Interviewer: The target is a thiol-disulfide isomerase/thioredoxin from Pseudomonadota: MAAAWRGGPLPALHLATLDGGRVHLPHDFSGRPLLVNVWASWCPPCIEEMPELDRFAREQGTEGVQVLGLALDEPDAVRAFLERVPVRYPLAIDAPGPADAGVRLGNPRGMLPYSVLVSADGRLLKQKIGPFEPGEIDRWAGP

The starting minibinder has 66 residues: MSLEDRLEALEFEFYDLAADWAEKQGKPGQAMKLLREKPEKAPDPDGRRLRELRRQIEAVRAELAR

Modelled complex:
Amino acid sequence: MAAAWRGGPLPALHLATLDGGRVHLPHDFSGRPLLVNVWASWCPPCIEEMPELDRFAREQGTEGVQVLGLALDEPDAVRAFLERVPVRYPLAIDAPGPADAGVRLGNPRGMLPYSVLVSADGRLLKQKIGPFEPGEIDRWAGP
Amino acid sequence: MSLEDRLEALEFEFYDLAADWAEKQGKPGQAMKLLREKPEKAPDPDGRRLRELRRQIEAVRAELAR
């Protein structure tokens, strides 16, 4: 399946979680907008923005934009990282590679961090390569 | 084109060029590392274009933040 494009439907992605479960994009998040943040534990700008992502996610509550972190990384590396930098939004994991979930979400160069905004009905609304500046998330993902 | 659309396009162009720039230096996959070492100050055409794109990105971000 080809990668997502601006305005098009998100591809169906079946991703592992740290607890041995799975998450299904975009289906499991239907009904509310979704911010997917693609990152890795070795990526300094990814790490630097995670507290701001966590703040944003908590401020959205049960009615705002949902946040999913998608680590292109090994599960043990992510677990070790979260002991130092806990976040409360859900996380999924995929193995990095030329056809990984980040590429399928519209990031063919695999540059991190990478974020997409997905509509309530599963369409790609916005894409961003690089970290959010302070306050930028609220403007970018907001109404 | 909205300022948000403009910013998105600029960011994609910037990082796409940064990846090409890293490959030309024999360091594929290391674009983000090289950018932190200030590669935009290089005199070659890619370095000059990266500086211009960064200036444009900063300008659009400033406008959006108003």

Where do they meet?

Designer: The binder's first helix lies along target residues K126 to G130, with acidic side chains reaching the target's R6 and R109. Its second helix touches target M111, and its third meets target E133 and R139. Every structure and binding outcome here is computed, and nothing is measured.

Interviewer: Assume E8Q+F12V is introduced. Is binding predicted to drop?

Designer: Yes, it's predicted to drop. In the first helix, E8 pairs with target R6 and hydrogen-bonds to Q127's backbone, while F12 rests against target Y114, Q127 and I129. The variant, lacking that charge and ring, has no reliable placement. Either loss could be responsible.

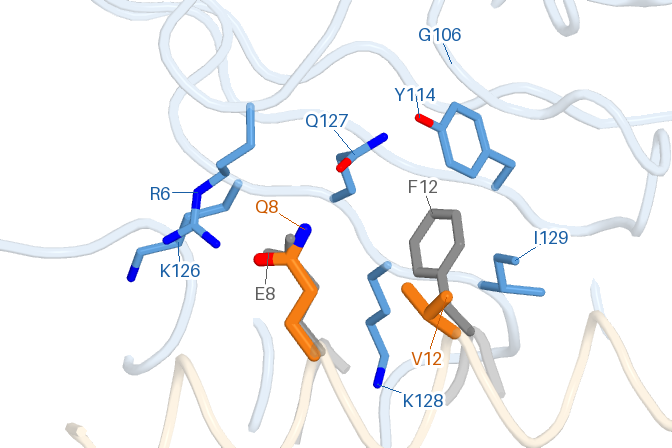
E8Q+F12V is overlaid on the earlier pose near target R6, Q127 and I129, with old side chains gray, new ones orange and target residues blue. The close-ups each come from a single predicted structure, whose polar contacts are dashed; some don't hold up in repeat predictions, and the text doesn't count them.

Interviewer: Any binding benefit from Y15L?

Designer: None, it's a predicted liability. Y15, on the first helix, covers target M111, I129 and G130. With leucine the pose becomes uncertain, suggesting that being hydrophobic isn't enough here.

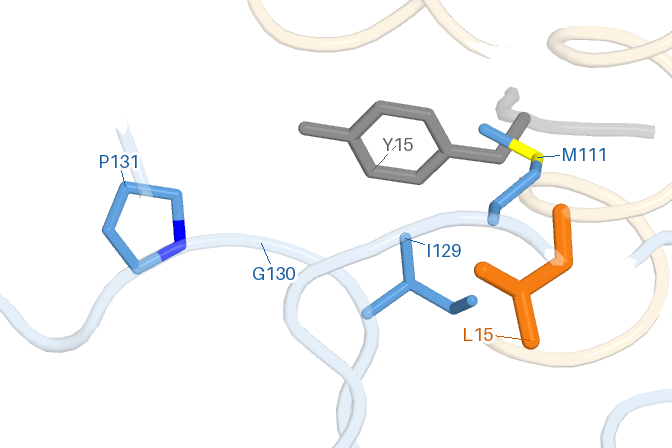
Y15L is shown beside target M111, I129 and G130.

Interviewer: What would you anticipate from E4D+P39I?

Designer: A large predicted improvement, so this becomes the baseline. Near the start of the first helix, E4 forms a salt bridge with target K126; the shorter D4 keeps it and adds R139. Loop position 39 makes no lasting target contact before or after. The extra bridge may help, but the mutations aren't separated.

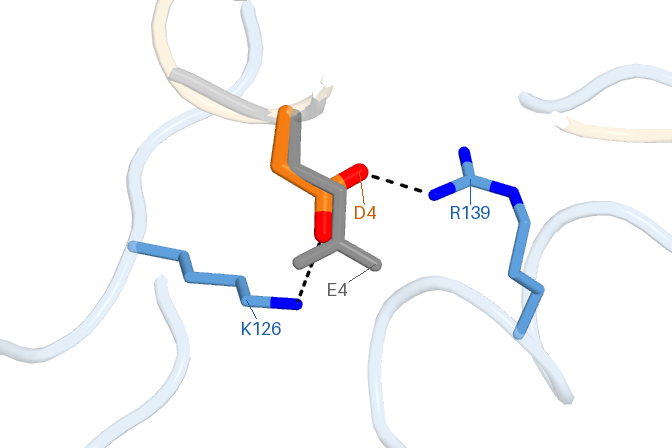
E4D is shown with target K126 and R139.

Interviewer: Say whether L64Y raises binding.

Designer: It doesn't; it sharply lowers predicted binding. L64, on the third helix, leans against target R139. Tyrosine leaves the pose unresolved, perhaps because its ring is too bulky there.

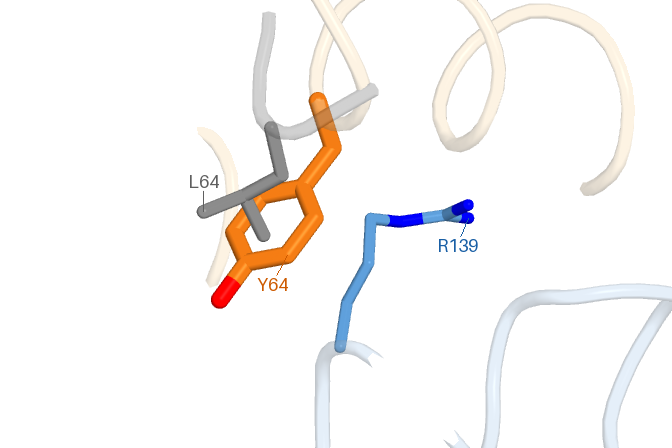
L64Y is shown beside target R139.

Interviewer: Assume R36K is introduced. Is binding predicted to drop?

Designer: No, it's predicted to stay about level, and the baseline stands. The second helix loses R36's salt bridge to target E48, while binder E11 gains packing against target K128. That bridge seems dispensable.

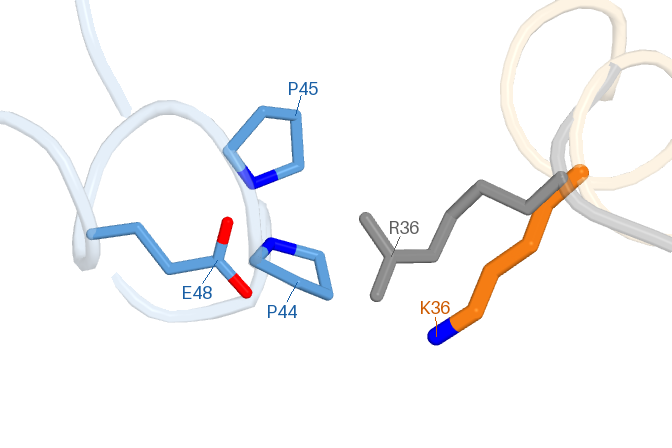
R36K is shown near target P44, P45 and E48.

Interviewer: Any benefit from M32F+R61M?

Designer: None, it's a severe predicted liability. M32, on the second helix, touches target M111, and R61, on the third, bridges target E133 and E136. No dependable pose emerges. Methionine can't make those salt bridges, though the phenylalanine could also contribute.

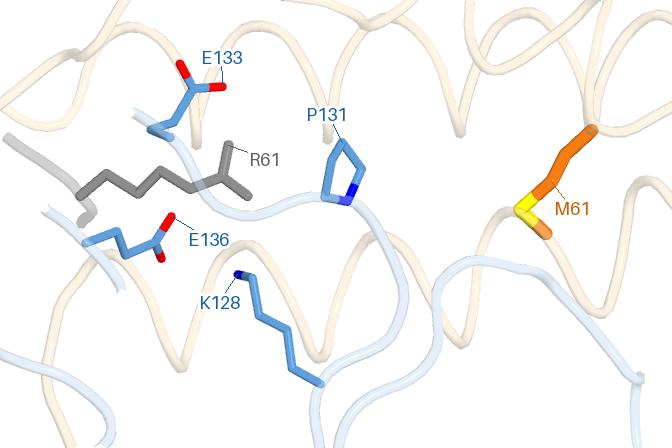
R61M is overlaid on the earlier pose near target E133 and E136.

Interviewer: What would you expect from D4E+L7Y+D20G+A31V?

Designer: A steep predicted decline. In the baseline, D4 pairs with target K126 and R139, L7 grazes E136 and R139, D20 pairs with R109, and A31 touches M111. The variant can't be placed reliably. Glycine removes a charge and may loosen the first helix, but blame can't be assigned.

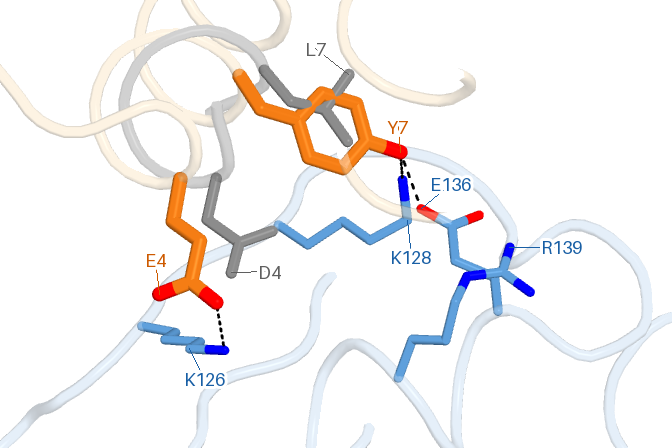
D4E and L7Y are shown with target K126, E136 and R139.

Interviewer: Say whether A19I raises binding.

Designer: It does in the prediction, and it joins the baseline. A19, on the first helix, only brushes target R109; isoleucine settles against both R109 and M111, plausibly filling spare room. Binder R61 also gains packing with target E136, while A31 and M32 lose touch with M111.

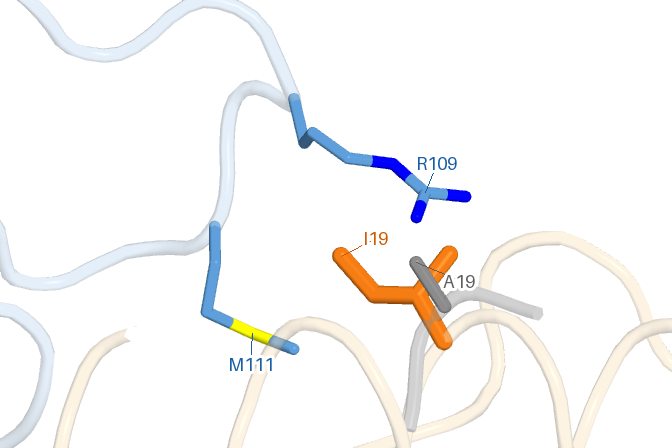
A19I is shown with target R109 and M111.

Interviewer: Suppose D20Q goes in. Is binding predicted to drop?

Designer: Yes, it's predicted to fall steeply. D20 forms a salt bridge with target R109, and with neutral glutamine the pose is uncertain. The charge probably matters, even with binder D16 and E23 nearby.

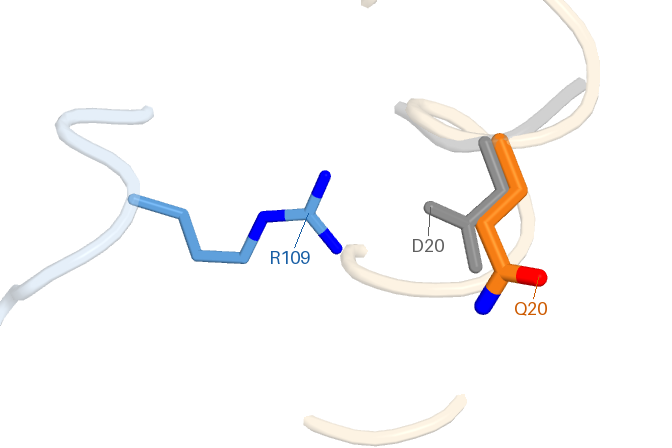
D20Q is overlaid on the earlier pose beside target R109.

Interviewer: Any benefit from E8N?

Designer: None, it's a major predicted liability, with no trustworthy pose. E8 lies against target R6 and Q127, bridging the former and hydrogen-bonding to the latter's backbone. Asparagine is neutral and shorter, so it probably can't do both jobs.

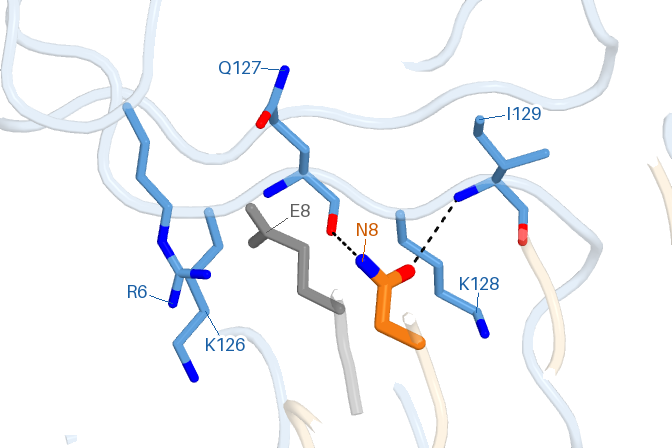
E8N is shown near target R6 and Q127.

Interviewer: What would you anticipate from D5N+Y15F?

Designer: A large predicted decline. D5 loses the charge that pairs with target R6, and Y15, over target M111, I129 and G130, loses its hydroxyl. Both look mild, yet the placement becomes unreliable, and I can't say which matters more.

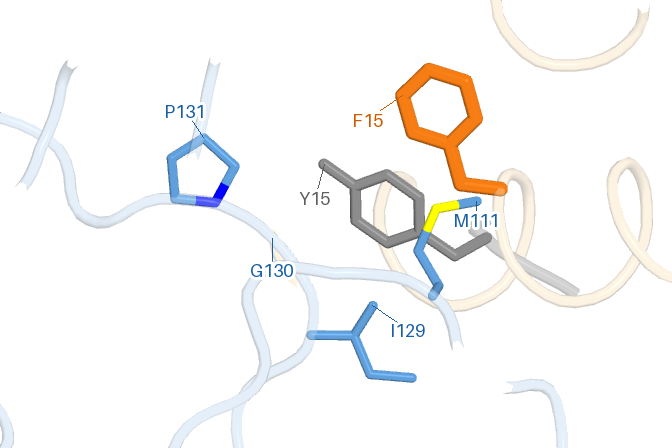
Y15F is overlaid on the earlier pose near target M111, I129 and G130.

Interviewer: Say whether R61I raises binding.

Designer: It doesn't; predicted binding falls sharply and the pose is unsettled. R61 lies against target E133 and E136 and bridges both. Its long, positive side chain apparently suits that acidic pair, despite target K128's like charge nearby.

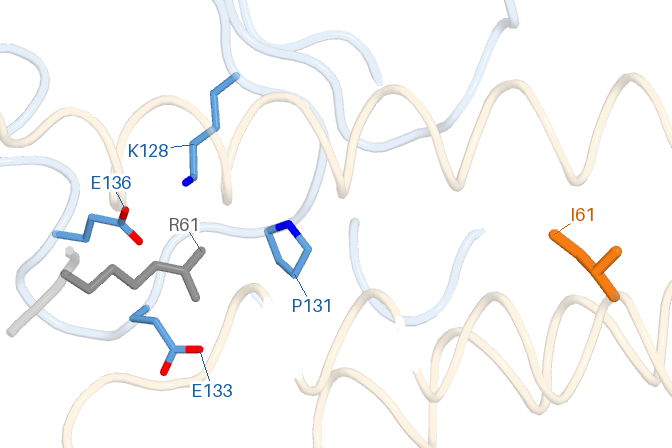
R61I is overlaid on the earlier pose near target K128, E133 and E136.

Interviewer: Assume M32Y is introduced. Is binding predicted to drop?

Designer: No, it's predicted to rise, and it's carried forward. M32 now touches target P45. Tyrosine keeps that contact, adds M111 and L112, and hydrogen-bonds to L112's backbone. A broad ring with a polar tip seems well suited. The earlier phenylalanine came with R61M, so it doesn't isolate the hydroxyl's role.

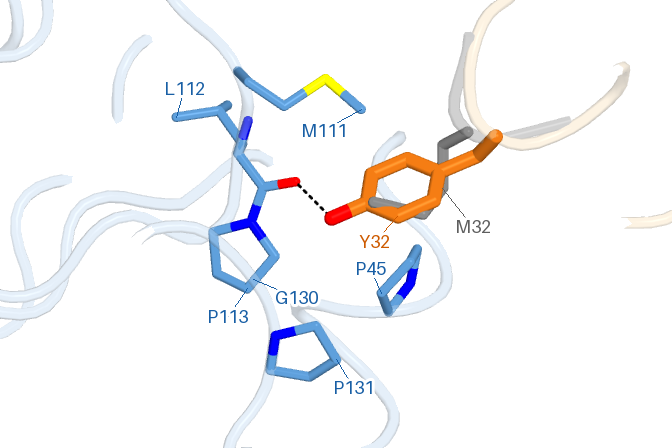
M32Y is shown with target P45, M111 and L112.

Interviewer: Any benefit from D4M+R61W?

Designer: None, it's a heavy predicted liability. D4 pairs with target K126, and R61 with target E133 and E136. Neither replacement carries a charge, which may explain why no convincing pose appears.

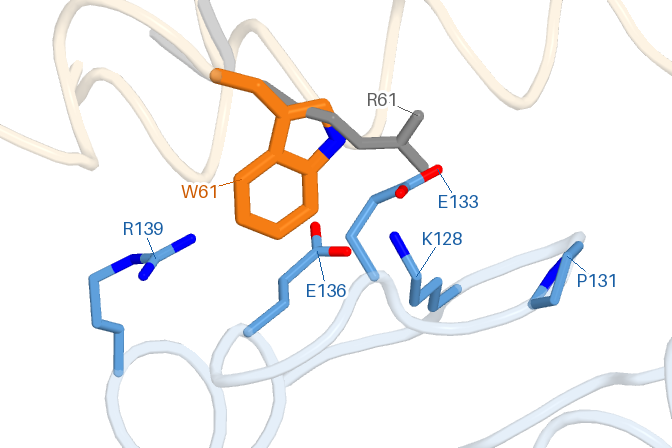
R61W is overlaid on the earlier pose near target E133 and E136.

Interviewer: What would you expect from K27Q?

Designer: Essentially no predicted change, so the baseline keeps K27. Neither side chain at this loop position contacts the target consistently.

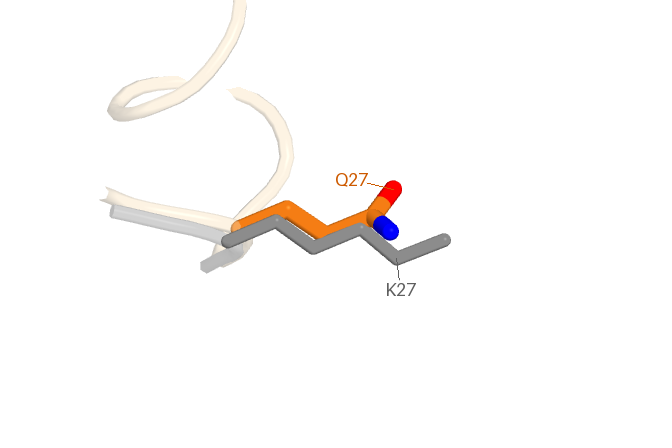
K27Q is shown, with no target residue close enough to draw.

Interviewer: Say whether E11L+I19V+D20Q+R61N raises binding.

Designer: It doesn't; predicted binding is far lower, and the pose is in doubt. The mutations remove the charges pairing E11 with target K128, D20 with R109, and R61 with E133 and E136. They also trim I19, which meets R109 and M111. D20Q is already damaging alone, so the others' shares are unknown.

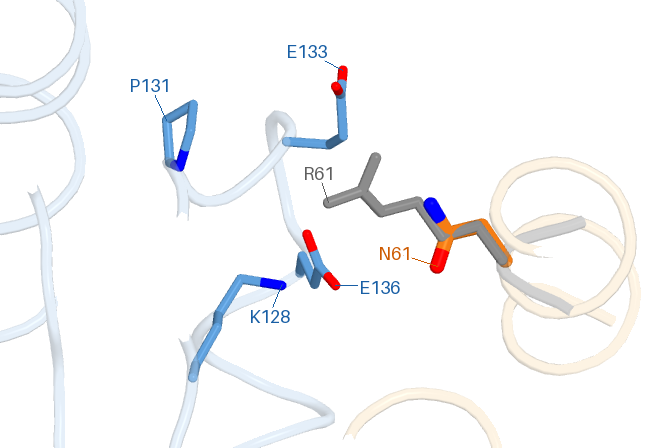
R61N is overlaid on the earlier pose near target E133 and E136.

Interviewer: Suppose Y15E+D20W+E23F+L64V goes in. Is binding predicted to drop?

Designer: Yes, a steep drop is predicted, with no secure placement. A charge replaces Y15 on the target's largely nonpolar M111, I129 and G130 patch, and rings replace both D20 and E23, partners of target R109. L64, whose backbone hydrogen-bonds to target R139, also shrinks. Any of these could contribute.

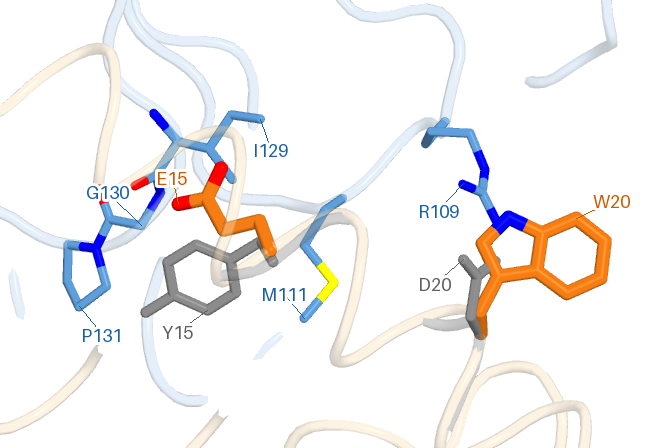
Y15E and D20W are overlaid on the earlier pose near target R109, M111 and I129.

Interviewer: Any benefit from A31I+K41R+E58R+A65R?

Designer: Yes, a predicted benefit, and all are carried forward. I31 touches target M111, as A31 does in this baseline. On the third helix, A65 skims target R139, whereas R65 bridges target E133. Positions 41 and 58 make no stable target contact either way. Binder Y32 also gains target C43 and P44, and R61 hydrogen-bonds to target P131's backbone. No single mutation can take the credit.

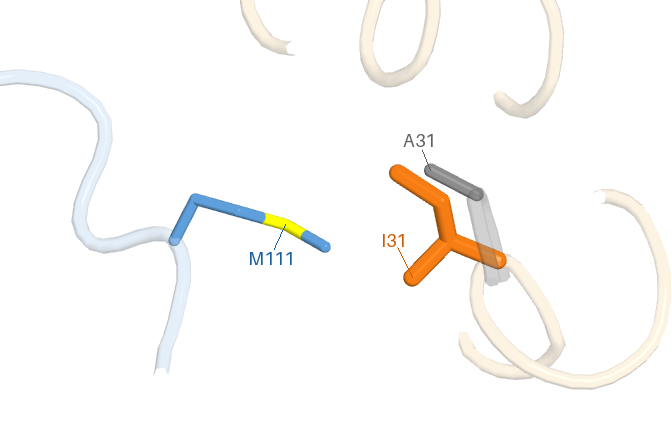
A31I is shown beside target M111.

Interviewer: What would you anticipate from E11D+I19E?

Designer: A large predicted decline. D11 keeps E11's salt bridge to target K128 but loses the packing. E19 still touches target R109, but loses I19's contact with M111. Binder I31 also loses M111, and Y32 loses target C43 and P44. Nonpolar contact seems important here, though the two effects aren't separated.

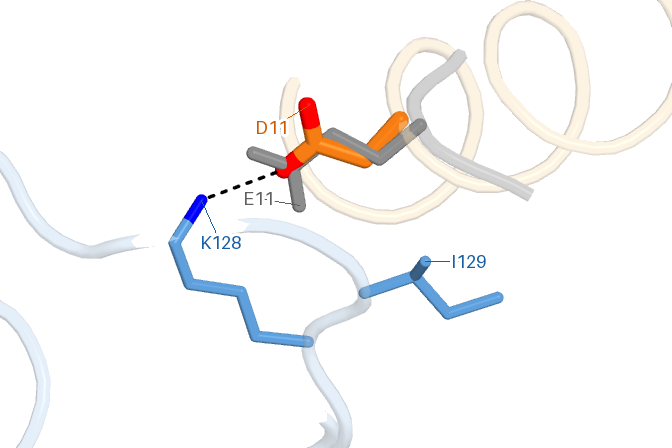
E11D is shown with target K128 and I129.

Interviewer: Which design comes out best overall?

Designer: The one carrying E4D+A19I+A31I+M32Y+P39I+K41R+E58R+A65R. It has a confidently modelled interface and is predicted to bind far better than the start. Its sequence is: MSLDDRLEALEFEFYDLAIDWAEKQGKPGQIYKLLREKIERAPDPDGRRLRELRRQIRAVRAELRR

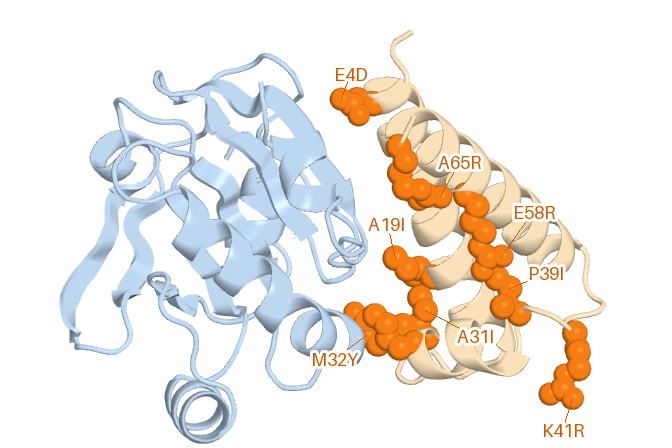
The final complex shows the target in pale blue and the binder in pale orange, with side chains that differ from the start as orange spheres.

Interviewer: What does this target want from a binder?

Designer: The predictions favor a nonpolar center flanked by matched charges. Binder F12 and Y15 cover target I129, while Y15, I19, I31 and Y32 gather around target M111. Position 19 favors isoleucine over alanine, and position 32 favors tyrosine, which reaches target L112's backbone.

Around that center, they favor acids on the first helix: D4 for target K126, D5 and E8 for R6, E11 for K128, and D16 and D20 for R109. On the third helix, R61 meets target E133 and E136, with R65 also reaching E133. The support is clearest for E8, Y15, I19, D20, Y32 and R61, where single mutations isolate the effect.

The predictions argue against neutralizing E8, D20 or R61, swapping Y15 for leucine, or putting tyrosine at 64. Less certainly, they disfavor placing acids against target M111.